The target is a lipocalin family protein from Pontibacter, and the sequence shown may be only one of its domains. Lipocalins are typically barrels of beta strands, many of which carry small greasy molecules.

Target sequence: MKLTTIRSLLFALSILSFLTSCEKDEEDSELSRTELLTAETWNGDRILIGGQDAADYPGAANLVPDPKSLRITFNTDGTFTGQYTQNGQTIPASGNWELSEDEQTITGDFFGLASEAEIETLTTSNLNLTTTVQLPNFPFPLPAELRLVR

The binder is a nanobody, a single antibody domain that reaches its target mainly through three loops, CDR1, CDR2 and CDR3. Residues are numbered straight along each chain as shown, not by an antibody scheme.

Starting binder sequence: QVQLVESGGGPVEAGGSLRLSCAASGRTFDIALMAWFRQAPGKEREFLSVLSWGSPRASIADSVKGRFTMSRDPAKITVYLQMNGLKPEDTAVYYCAALSREGLGNSIIRLDDFDWGQGTQVTVSS

Predicted starting complex, target first:
Amino acid sequence: MKLTTIRSLLFALSILSFLTSCEKDEEDSELSRTELLTAETWNGDRILIGGQDAADYPGAANLVPDPKSLRITFNTDGTFTGQYTQNGQTIPASGNWELSEDEQTITGDFFGLASEAEIETLTTSNLNLTTTVQLPNFPFPLPAELRLVR
Amino acid sequence: QVQLVESGGGPVEAGGSLRLSCAASGRTFDIALMAWFRQAPGKEREFLSVLSWGSPRASIADSVKGRFTMSRDPAKITVYLQMNGLKPEDTAVYYCAALSREGLGNSIIRLDDFDWGQGTQVTVSS
């Protein structure tokens, strides 16, 4: 269908301006979402479950990683590496990651909590992800936020 | 305790849309979560969506993802359920529920720990 082709072409042009660009003249300093994600390692700051910091309630604190221990590096080749500490154990992580076509969602492995997350905030120093988790002590899935910094 | 009042239900033709509202009153300063459920005749209550009060983003159950969205208006202490592409199987009583920050602190959280509205009927005709 022609609509899909038109959207793909516009999306591809936006990505390709990262390399050679038809639009290079005005925003040389603007980073693409891929460039922001891959620039350097992200460090964990907070994990929120149901709108509450996980560290502040006993129902979730032992069920999620130590928020300050989160580390993840997104590589330009589509791989990631990382680690986190949970219950006193440091757990390495690695795998593949991918941005969705509209660049609103990342797939991968987010510290054993989720395989997919929406990007709520992405700047040079902040990465806030939202997702859904099922905690064993709760009767339905809960919204979760991973707040990372660098 | 929080009191919850749902509105916006009613009859609708298949393929149509409805927006449900749930206004909260009482001890609203302590709300942590607001959620939508539905109950079809002879069935258990089905989870549809949940929103943490500190965040504008909601989680939506897979069964209605892409058709239903949840949002909030903090000024009116109200949540909404926008339902598009309605089907006869969406016929149910729709309930709003709220959980306090204190309730989130429980070791085990059950549906009885929520405050519940009285429900609003949605009937989708073919």

Every structure and every binding outcome here is computed, by scoring interfaces that a model generated; nothing has been measured.

In the starting model, the nanobody sits over a largely greasy patch of the target. The target's Phe138 and Phe140 lie at its centre. Binder residues Leu33, Leu99, Leu104, Ile109 and Phe114 lie against Phe138, while Phe37, Phe47, Val50, Leu111 and Phe114 meet Phe140. Around this core are polar contacts: binder Arg57 forms a salt bridge with target Glu118, binder Ser59 hydrogen-bonds to target Thr132, and the backbones of binder Ser107 and Ile109 both hydrogen-bond to target Asn137. This is the first current lead. Each candidate below changes the current lead, and replaces it only if predicted to bind better.

## Candidate 1: V50Y

Val50 is in the binder's CDR2, where its small greasy side chain touches the target's Phe140. The mutation puts a large aromatic ring there. Is the V50Y variant worse at binding the target than the current lead?

Result: Yes, it is predicted to be far worse, and the lead stays as it was. The model finds no reliable placement for this variant, so there are no new contacts to read. Tyrosine's bulk is a likely cause, since the space that suits valine may not hold a ring.

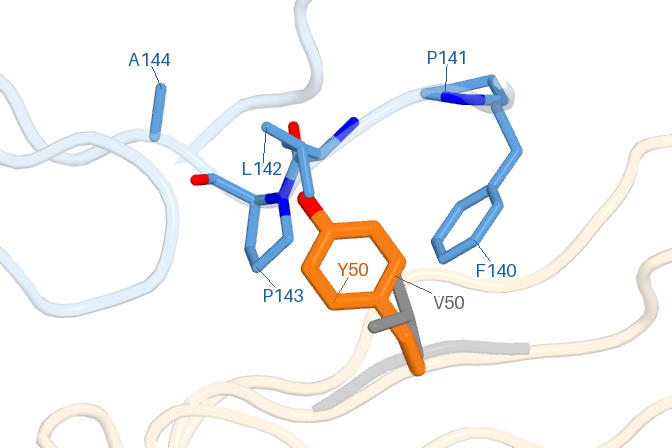
V50Y laid onto the earlier design's pose, near target residues Phe140, Pro141, Leu142 and Pro143, with the old side chain in gray, the new one in orange and the target's residues in blue. Only one of the repeated predictions is pictured each time, with dashes for its possible hydrogen bonds; a bond that most other predictions lack is treated as absent in the text.

## Candidate 2: V50D

The same Val50, still touching target Phe140, now becomes aspartate: similar in size, but negatively charged. Does V50D do anything to binding at all?

Result: Not really; the prediction is neutral, and the lead is unchanged. Asp50 still touches Phe140. Nearby, binder Leu33 shifts from target Gly50 towards Phe140 and Leu142, the side chain of binder Ser52 gains a hydrogen bond to the backbone of target Gly51, and binder Arg57 loses its contact with Thr130. Aspartate's modest size may be why it is tolerated where tyrosine is not.

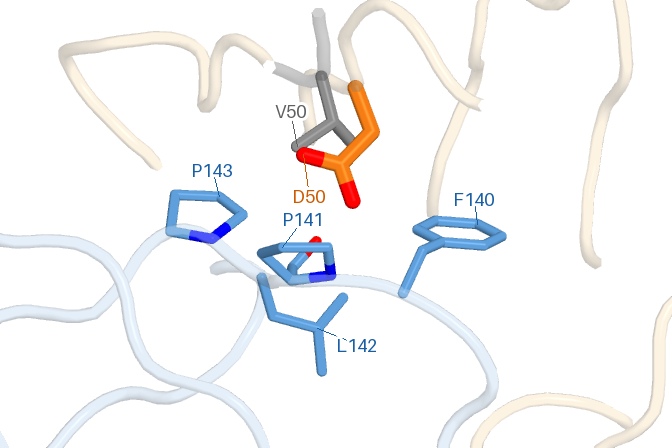
V50D, with target residues Phe140, Pro141, Leu142 and Pro143.

## Candidate 3: I109V

Ile109 is in the binder's CDR3. Its backbone hydrogen-bonds with the backbone of target Asn137, and its side chain lies against target Phe138 and Pro139. Valine is also greasy, but one carbon smaller. If I109V were made, would binding to the target suffer?

Result: No, binding is predicted to improve, and I109V joins the current lead. Val109 keeps every contact listed for isoleucine, and binder Leu104 now also reaches target Gly50. The contacts alone hardly explain the gain; perhaps the slightly smaller side chain simply fits better.

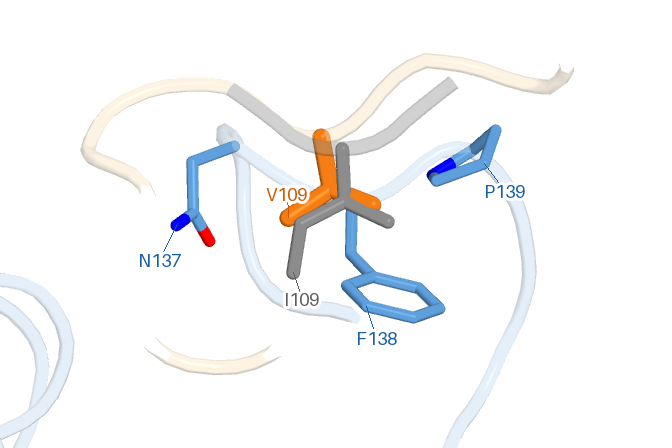
I109V, with target residues Asn137, Phe138 and Pro139.

## Candidate 4: R57S + R101P

In the lead, CDR2's Arg57 forms a salt bridge with target Glu118 and hydrogen-bonds to target Thr130. CDR3's Arg101 rests against target Gln52. Both positive charges are removed together. Would you expect R57S + R101P to loosen this binder's hold on the target?

Result: No, the hold is predicted to be about the same, and the lead is kept. Ser57 touches only target Pro143, and Pro101 has no lasting contact with the target. The contacts do not explain why losing so much costs so little, and the pair cannot show what either mutation does alone.

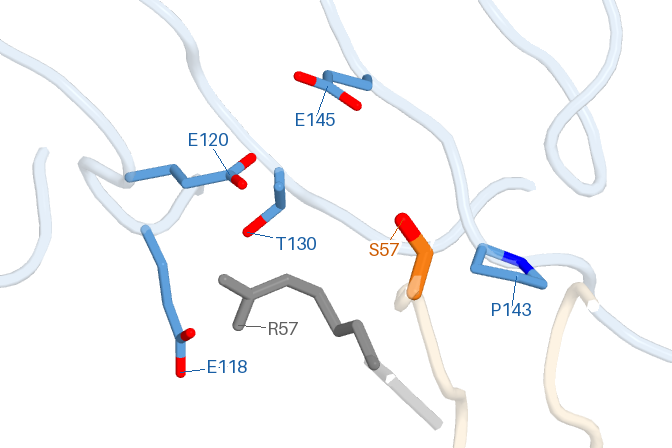
R57S, with target residues Glu118, Glu120, Thr130, Pro143 and Glu145.

## Candidate 5: I108Q

Ile108 in CDR3 makes only marginal contact with the target's Asn137. Glutamine exchanges a greasy side chain for a polar one. In the computational model, does I108Q tighten or loosen the complex with the target?

Result: Neither; the modelled complex is about as strong as before, and the lead stands. The side chain of Gln108 does hydrogen-bond to the backbone of Asn137 and touches that residue more fully. Such a bond may add little overall, because polar groups can also bond to water when the partners are apart.

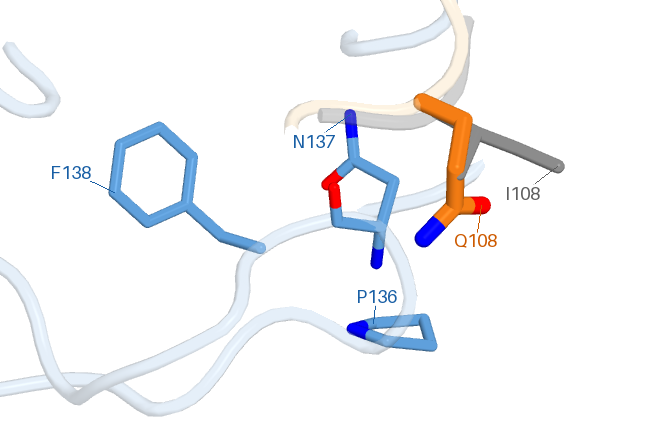
I108Q, with target residues Pro136, Asn137 and Phe138.

## Candidate 6: A58T

Ala58 in CDR2 has no lasting contact with the target. Threonine is slightly larger and carries a hydroxyl group. Does A58T compromise binding?

Result: It doesn't; it is predicted to strengthen it, and A58T joins I109V in the current lead. Thr58 itself only grazes target Pro143. The larger changes are in its neighbours: binder Ser55 gains a hydrogen bond to target Glu145, and binder Arg57 now touches Pro143 and Glu145 while giving up its salt bridge with Glu118. Binder Leu104 also loses target Gly50. The benefit may therefore be indirect, through the rest of CDR2.

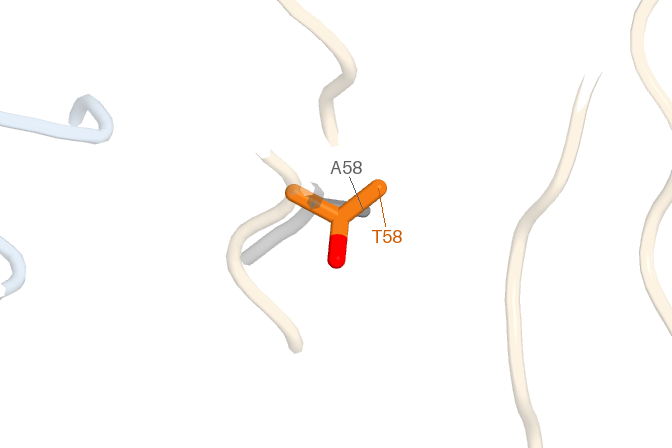
A58T, where no target residue is close enough to be drawn.

## Candidate 7: S52A + N106Y

CDR2's Ser52 touches target Gly50, and CDR3's Asn106 grazes target Asn137. One mutation trims a hydroxyl and the other adds a large ring. Is the S52A + N106Y variant worse at binding the target than the current lead?

Result: No, it is predicted to be equivalent, so the lead does not change. Ala52 still touches Gly50, and the backbone of Tyr106 now hydrogen-bonds to Asn137. Meanwhile binder Ser55 loses its hydrogen bond to target Glu145, and binder Arg57 loses its contact there. These gains and losses may roughly cancel.

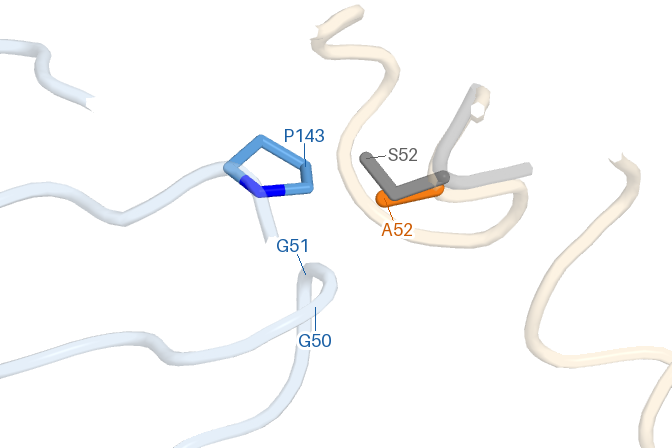
S52A, with target residues Gly50, Gly51 and Pro143.

## Candidate 8: S59Q

Ser59, at the end of CDR2, both touches and hydrogen-bonds to target Thr132. Glutamine is longer but still polar. Does S59Q do anything to binding at all?

Result: Not really; it is predicted to be neutral, and the lead is retained. Gln59 makes the same contact and the same hydrogen bond with Thr132. One polar side chain appears to do the job of the other.

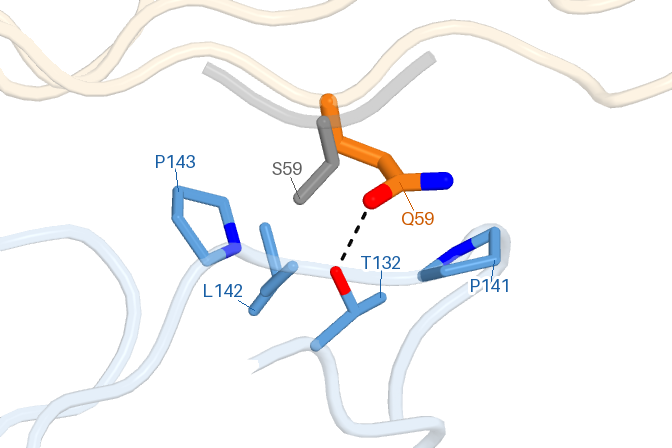
S59Q, with target residues Thr132, Pro141, Leu142 and Pro143.

## Candidate 9: R57Y + F114W

In the current lead, binder Arg57 forms salt bridges with target Glu120 and Glu145 and also touches Thr130 and Pro143. Binder Phe114, in CDR3, lies against target Phe138 and Phe140. If R57Y + F114W were made, would binding to the target suffer?

Result: Yes, binding is predicted to suffer badly, and the lead remains. Tyr57 keeps only a hydrogen bond to Glu120 in place of the salt bridges, though it still touches Glu120, Thr130 and Glu145. Trp114 still meets both phenylalanines. Elsewhere, binder Leu33 loses target Leu142, binder Leu111 loses Pro139, and binder Ser59 trades Thr132 for the backbone of Pro141. Lost charge or tryptophan's extra bulk could be responsible, and the pair cannot tell them apart.

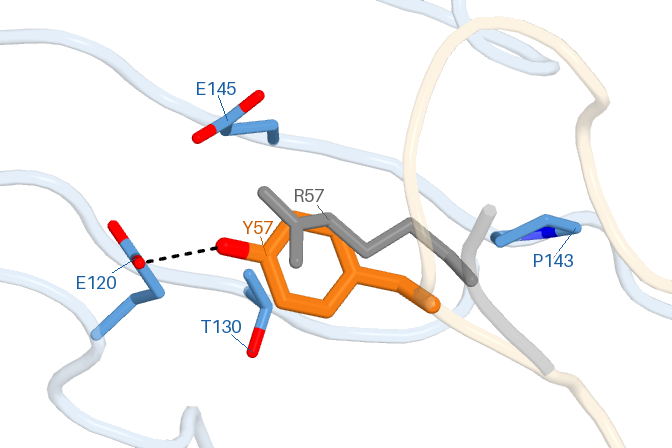
R57Y, with target residues Glu120, Thr130, Pro143 and Glu145.

## Candidate 10: R101H

Arg101 in CDR3 now hydrogen-bonds to target Gln52. Histidine is shorter and less strongly charged. Would you expect R101H to loosen this binder's hold on the target?

Result: No, the hold is predicted to be essentially unchanged, and so is the lead. His101 touches Gln52 without the hydrogen bond. Binder Ser55 also loses its bond to target Glu145, and binder Arg57 its contact with Thr130. The arginine's bond to Gln52 seems to contribute little.

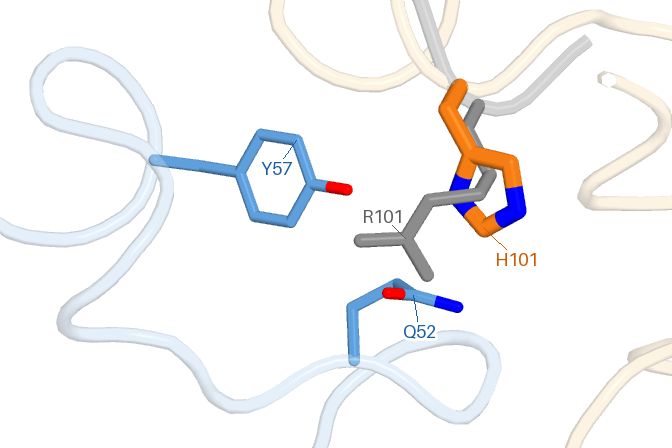
R101H, with target residues Gln52 and Tyr57.

## Candidate 11: R57K

Arg57 returns, with its salt bridges to target Glu120 and Glu145 and its contacts with Thr130 and Pro143. Lysine also carries a positive charge. In the computational model, does R57K tighten or loosen the complex with the target?

Result: Neither; the predicted strength is about the same, and the lead holds its place. Lys57 keeps the salt bridge with Glu120 but not the one with Glu145, while still touching Thr130, Pro143 and Glu145. Keeping a positive charge beside these acidic residues is probably what matters most in this swap.

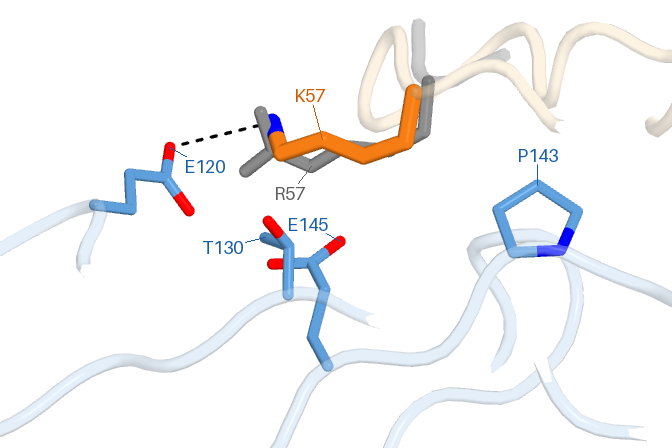
R57K, with target residues Glu120, Thr130, Pro143 and Glu145.

## Candidate 12: G105T

Gly105 in CDR3 has no side chain, and only grazes target Tyr57 and Gly59. Threonine adds a small, partly polar one. Does G105T compromise binding?

Result: No, binding is predicted to stay intact, with no clear gain, and the lead is not replaced. Thr105 makes fuller contact with target Tyr57 and Pro58. The added surface is small, which may be why it changes so little.

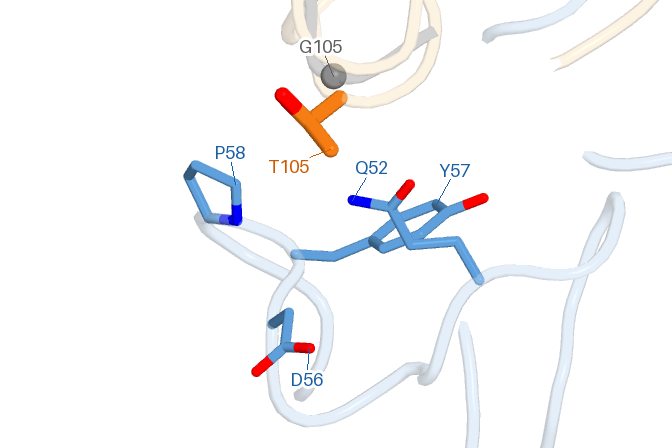
G105T, with target residues Gln52, Asp56, Tyr57 and Pro58.

## Candidate 13: R101V + G105L

Two CDR3 positions change together. Arg101 hydrogen-bonds to target Gln52, and Gly105 grazes target Tyr57 and Gly59. Both become greasy. Is the R101V + G105L variant worse at binding the target than the current lead?

Result: No, it is predicted to be better, and both mutations join I109V and A58T in the current lead. Val101 still touches Gln52, and Leu105 reaches target Gln52, Asp56 and Tyr57. Binder Leu104 swaps Gln52 for Gly50, and binder Ile108 gains Asn137, although the backbone bond from binder Ser107 to Asn137 is lost. Leucine's greasy surface against Tyr57 may help, but the pair does not divide the credit.

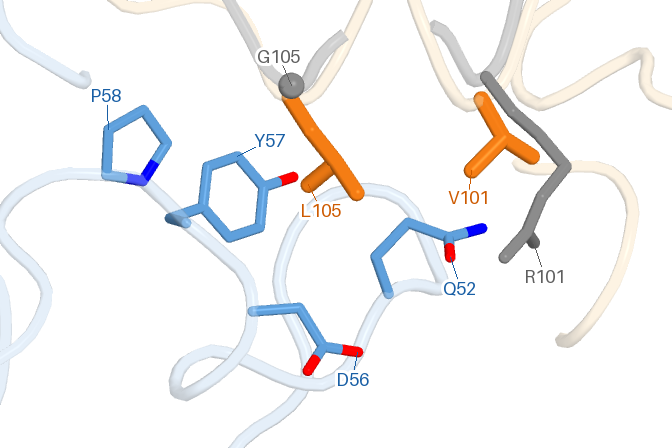
G105L and R101V, with target residues Gln52, Asp56, Tyr57 and Pro58.

## Candidate 14: S52Y

Ser52 in CDR2 is small and touches target Gly50. Tyrosine is far larger. Does S52Y do anything to binding at all?

Result: Yes, it is predicted to weaken it severely, and the lead is kept. On paper Tyr52 gains contacts: it touches target Gly50, Leu142 and Pro143, and its side chain hydrogen-bonds to the backbone of Pro141. The backbone bond from binder Ser107 to Asn137 returns too. But binder Leu33 loses target Gly50, Phe138 and Leu142, which suggests that the bulky ring crowds out a neighbour.

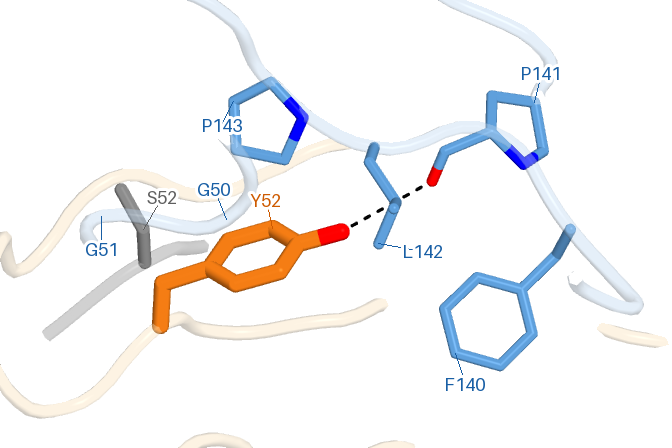
S52Y, with target residues Gly50, Gly51, Phe140, Pro141, Leu142 and Pro143.

## Candidate 15: V101T

Val101, now part of the lead, touches target Gln52. Threonine has nearly the same size but adds a hydroxyl. If V101T were made, would binding to the target suffer?

Result: No, it is predicted to hold steady, and the lead keeps valine. Thr101 only grazes Gln52, and binder Arg57 loses its direct contact with target Glu120. A near match in size may explain the small effect.

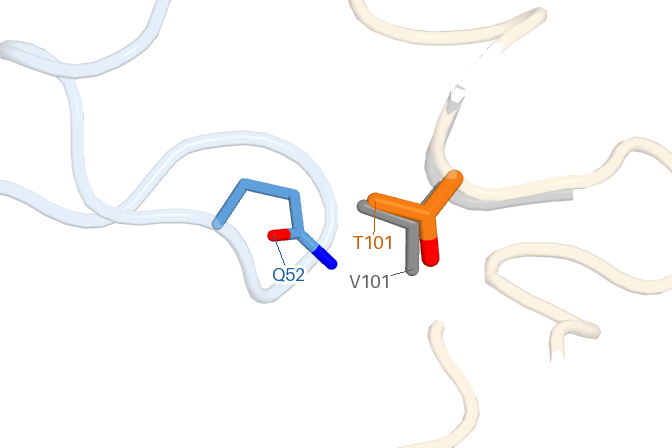
V101T, with target residue Gln52.

## Candidate 16: S52N

Ser52 still touches target Gly50. Asparagine is polar as well, but larger. Would you expect S52N to loosen this binder's hold on the target?

Result: Yes, it is predicted to loosen, and the lead is unchanged. Asn52 touches target Gly50, Gly51 and Pro143, and binder Val50 gains Pro143. Binder Arg57, however, loses its contacts with Glu120 and Pro143. The extra size may again disturb neighbouring residues.

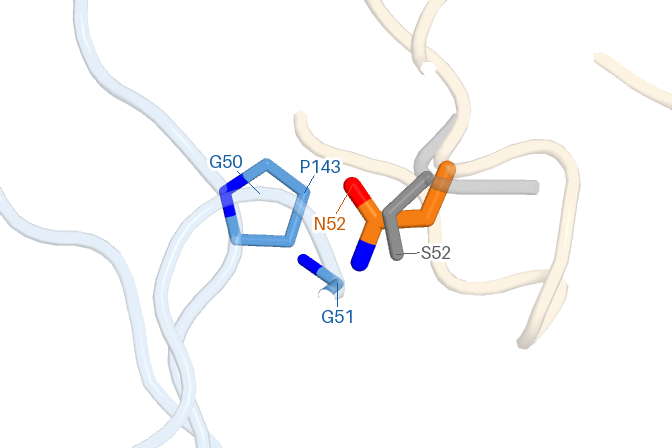
S52N, with target residues Gly50, Gly51 and Pro143.

## Candidate 17: V109L

Val109, in the lead since I109V, pairs its backbone with that of target Asn137 and touches Phe138 and Pro139. Leucine is equally greasy but larger. In the computational model, does V109L tighten or loosen the complex with the target?

Result: It loosens the complex, by prediction, and valine stays. Leu109 still touches Phe138 and Pro139, and binder Val50 gains Pro143, but the backbone hydrogen bonding with Asn137 is gone. Leucine's different bulk may keep the loop from settling as closely.

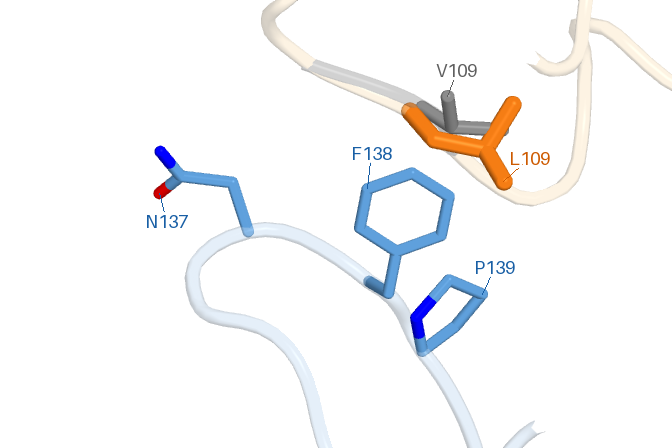
V109L, with target residues Asn137, Phe138 and Pro139.

## Candidate 18: R57V + L99W

Binder Arg57 forms salt bridges with target Glu120 and Glu145 and touches Thr130 and Pro143. Binder Leu99, in CDR3, lies against target Phe138. Does R57V + L99W compromise binding?

Result: Yes, binding is predicted to be severely compromised, and the lead stands. Val57 touches Thr130 and Pro143 but can form no salt bridge, and Trp99 still meets Phe138. Binder Leu104 loses target Tyr57 while gaining Gln52 and a backbone bond to Asn137. Binder Leu105 leaves Gln52 and Asp56 for Ile49. Lost charge and added bulk are both plausible causes, and they cannot be separated here.

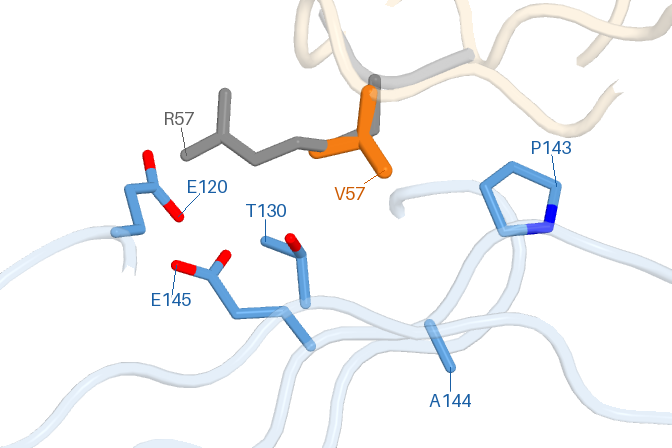
R57V, with target residues Glu120, Thr130, Pro143, Ala144 and Glu145.

## The design that remains

The best design overall carries I109V, A58T, R101V and G105L, and is predicted to bind far better than the starting nanobody.

Final binder sequence: QVQLVESGGGPVEAGGSLRLSCAASGRTFDIALMAWFRQAPGKEREFLSVLSWGSPRTSIADSVKGRFTMSRDPAKITVYLQMNGLKPEDTAVYYCAALSVEGLLNSIVRLDDFDWGQGTQVTVSS

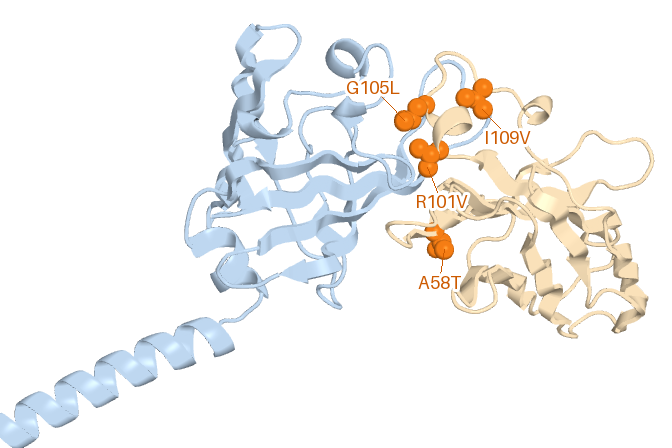
The whole final complex, with the target in pale blue, the binder in pale orange and the side chains that differ from the start as orange spheres.

## What this target wants from a binder

The predictions favor a greasy core set against the target's Phe138 and Phe140, supplied by binder Leu33, Phe37, Phe47, Val50, Leu99, Leu104, Val109, Leu111 and Phe114. Fit matters as much as greasiness. At 109, valine is favored over both isoleucine and leucine, and the backbone bonding with Asn137 is worth protecting. At 50, valine or aspartate is tolerated, but tyrosine is not.

Position 52 should stay small: serine serves well, alanine is tolerated alongside N106Y, asparagine is worse and tyrosine far worse. Extra contacts there do not make up for the bulk.

At 57, arginine or lysine suits the acidic Glu120 and Glu145. The case for charge is suggestive, not settled: tyrosine and valine appear only in poor pairs that also add a tryptophan, and serine, paired with R101P in an earlier lead, costs nothing clear. Tryptophan at 99 or 114 is likewise best treated with caution.

At the edge, leucine at 105, made together with valine at 101, is favored beside Tyr57, while threonine at 105 alone changes little. Position 101 is forgiving, and a polar side chain at 59 is enough to keep Thr132. Threonine at 58 helps despite scarcely meeting the target, a reminder that a residue can matter through its neighbours.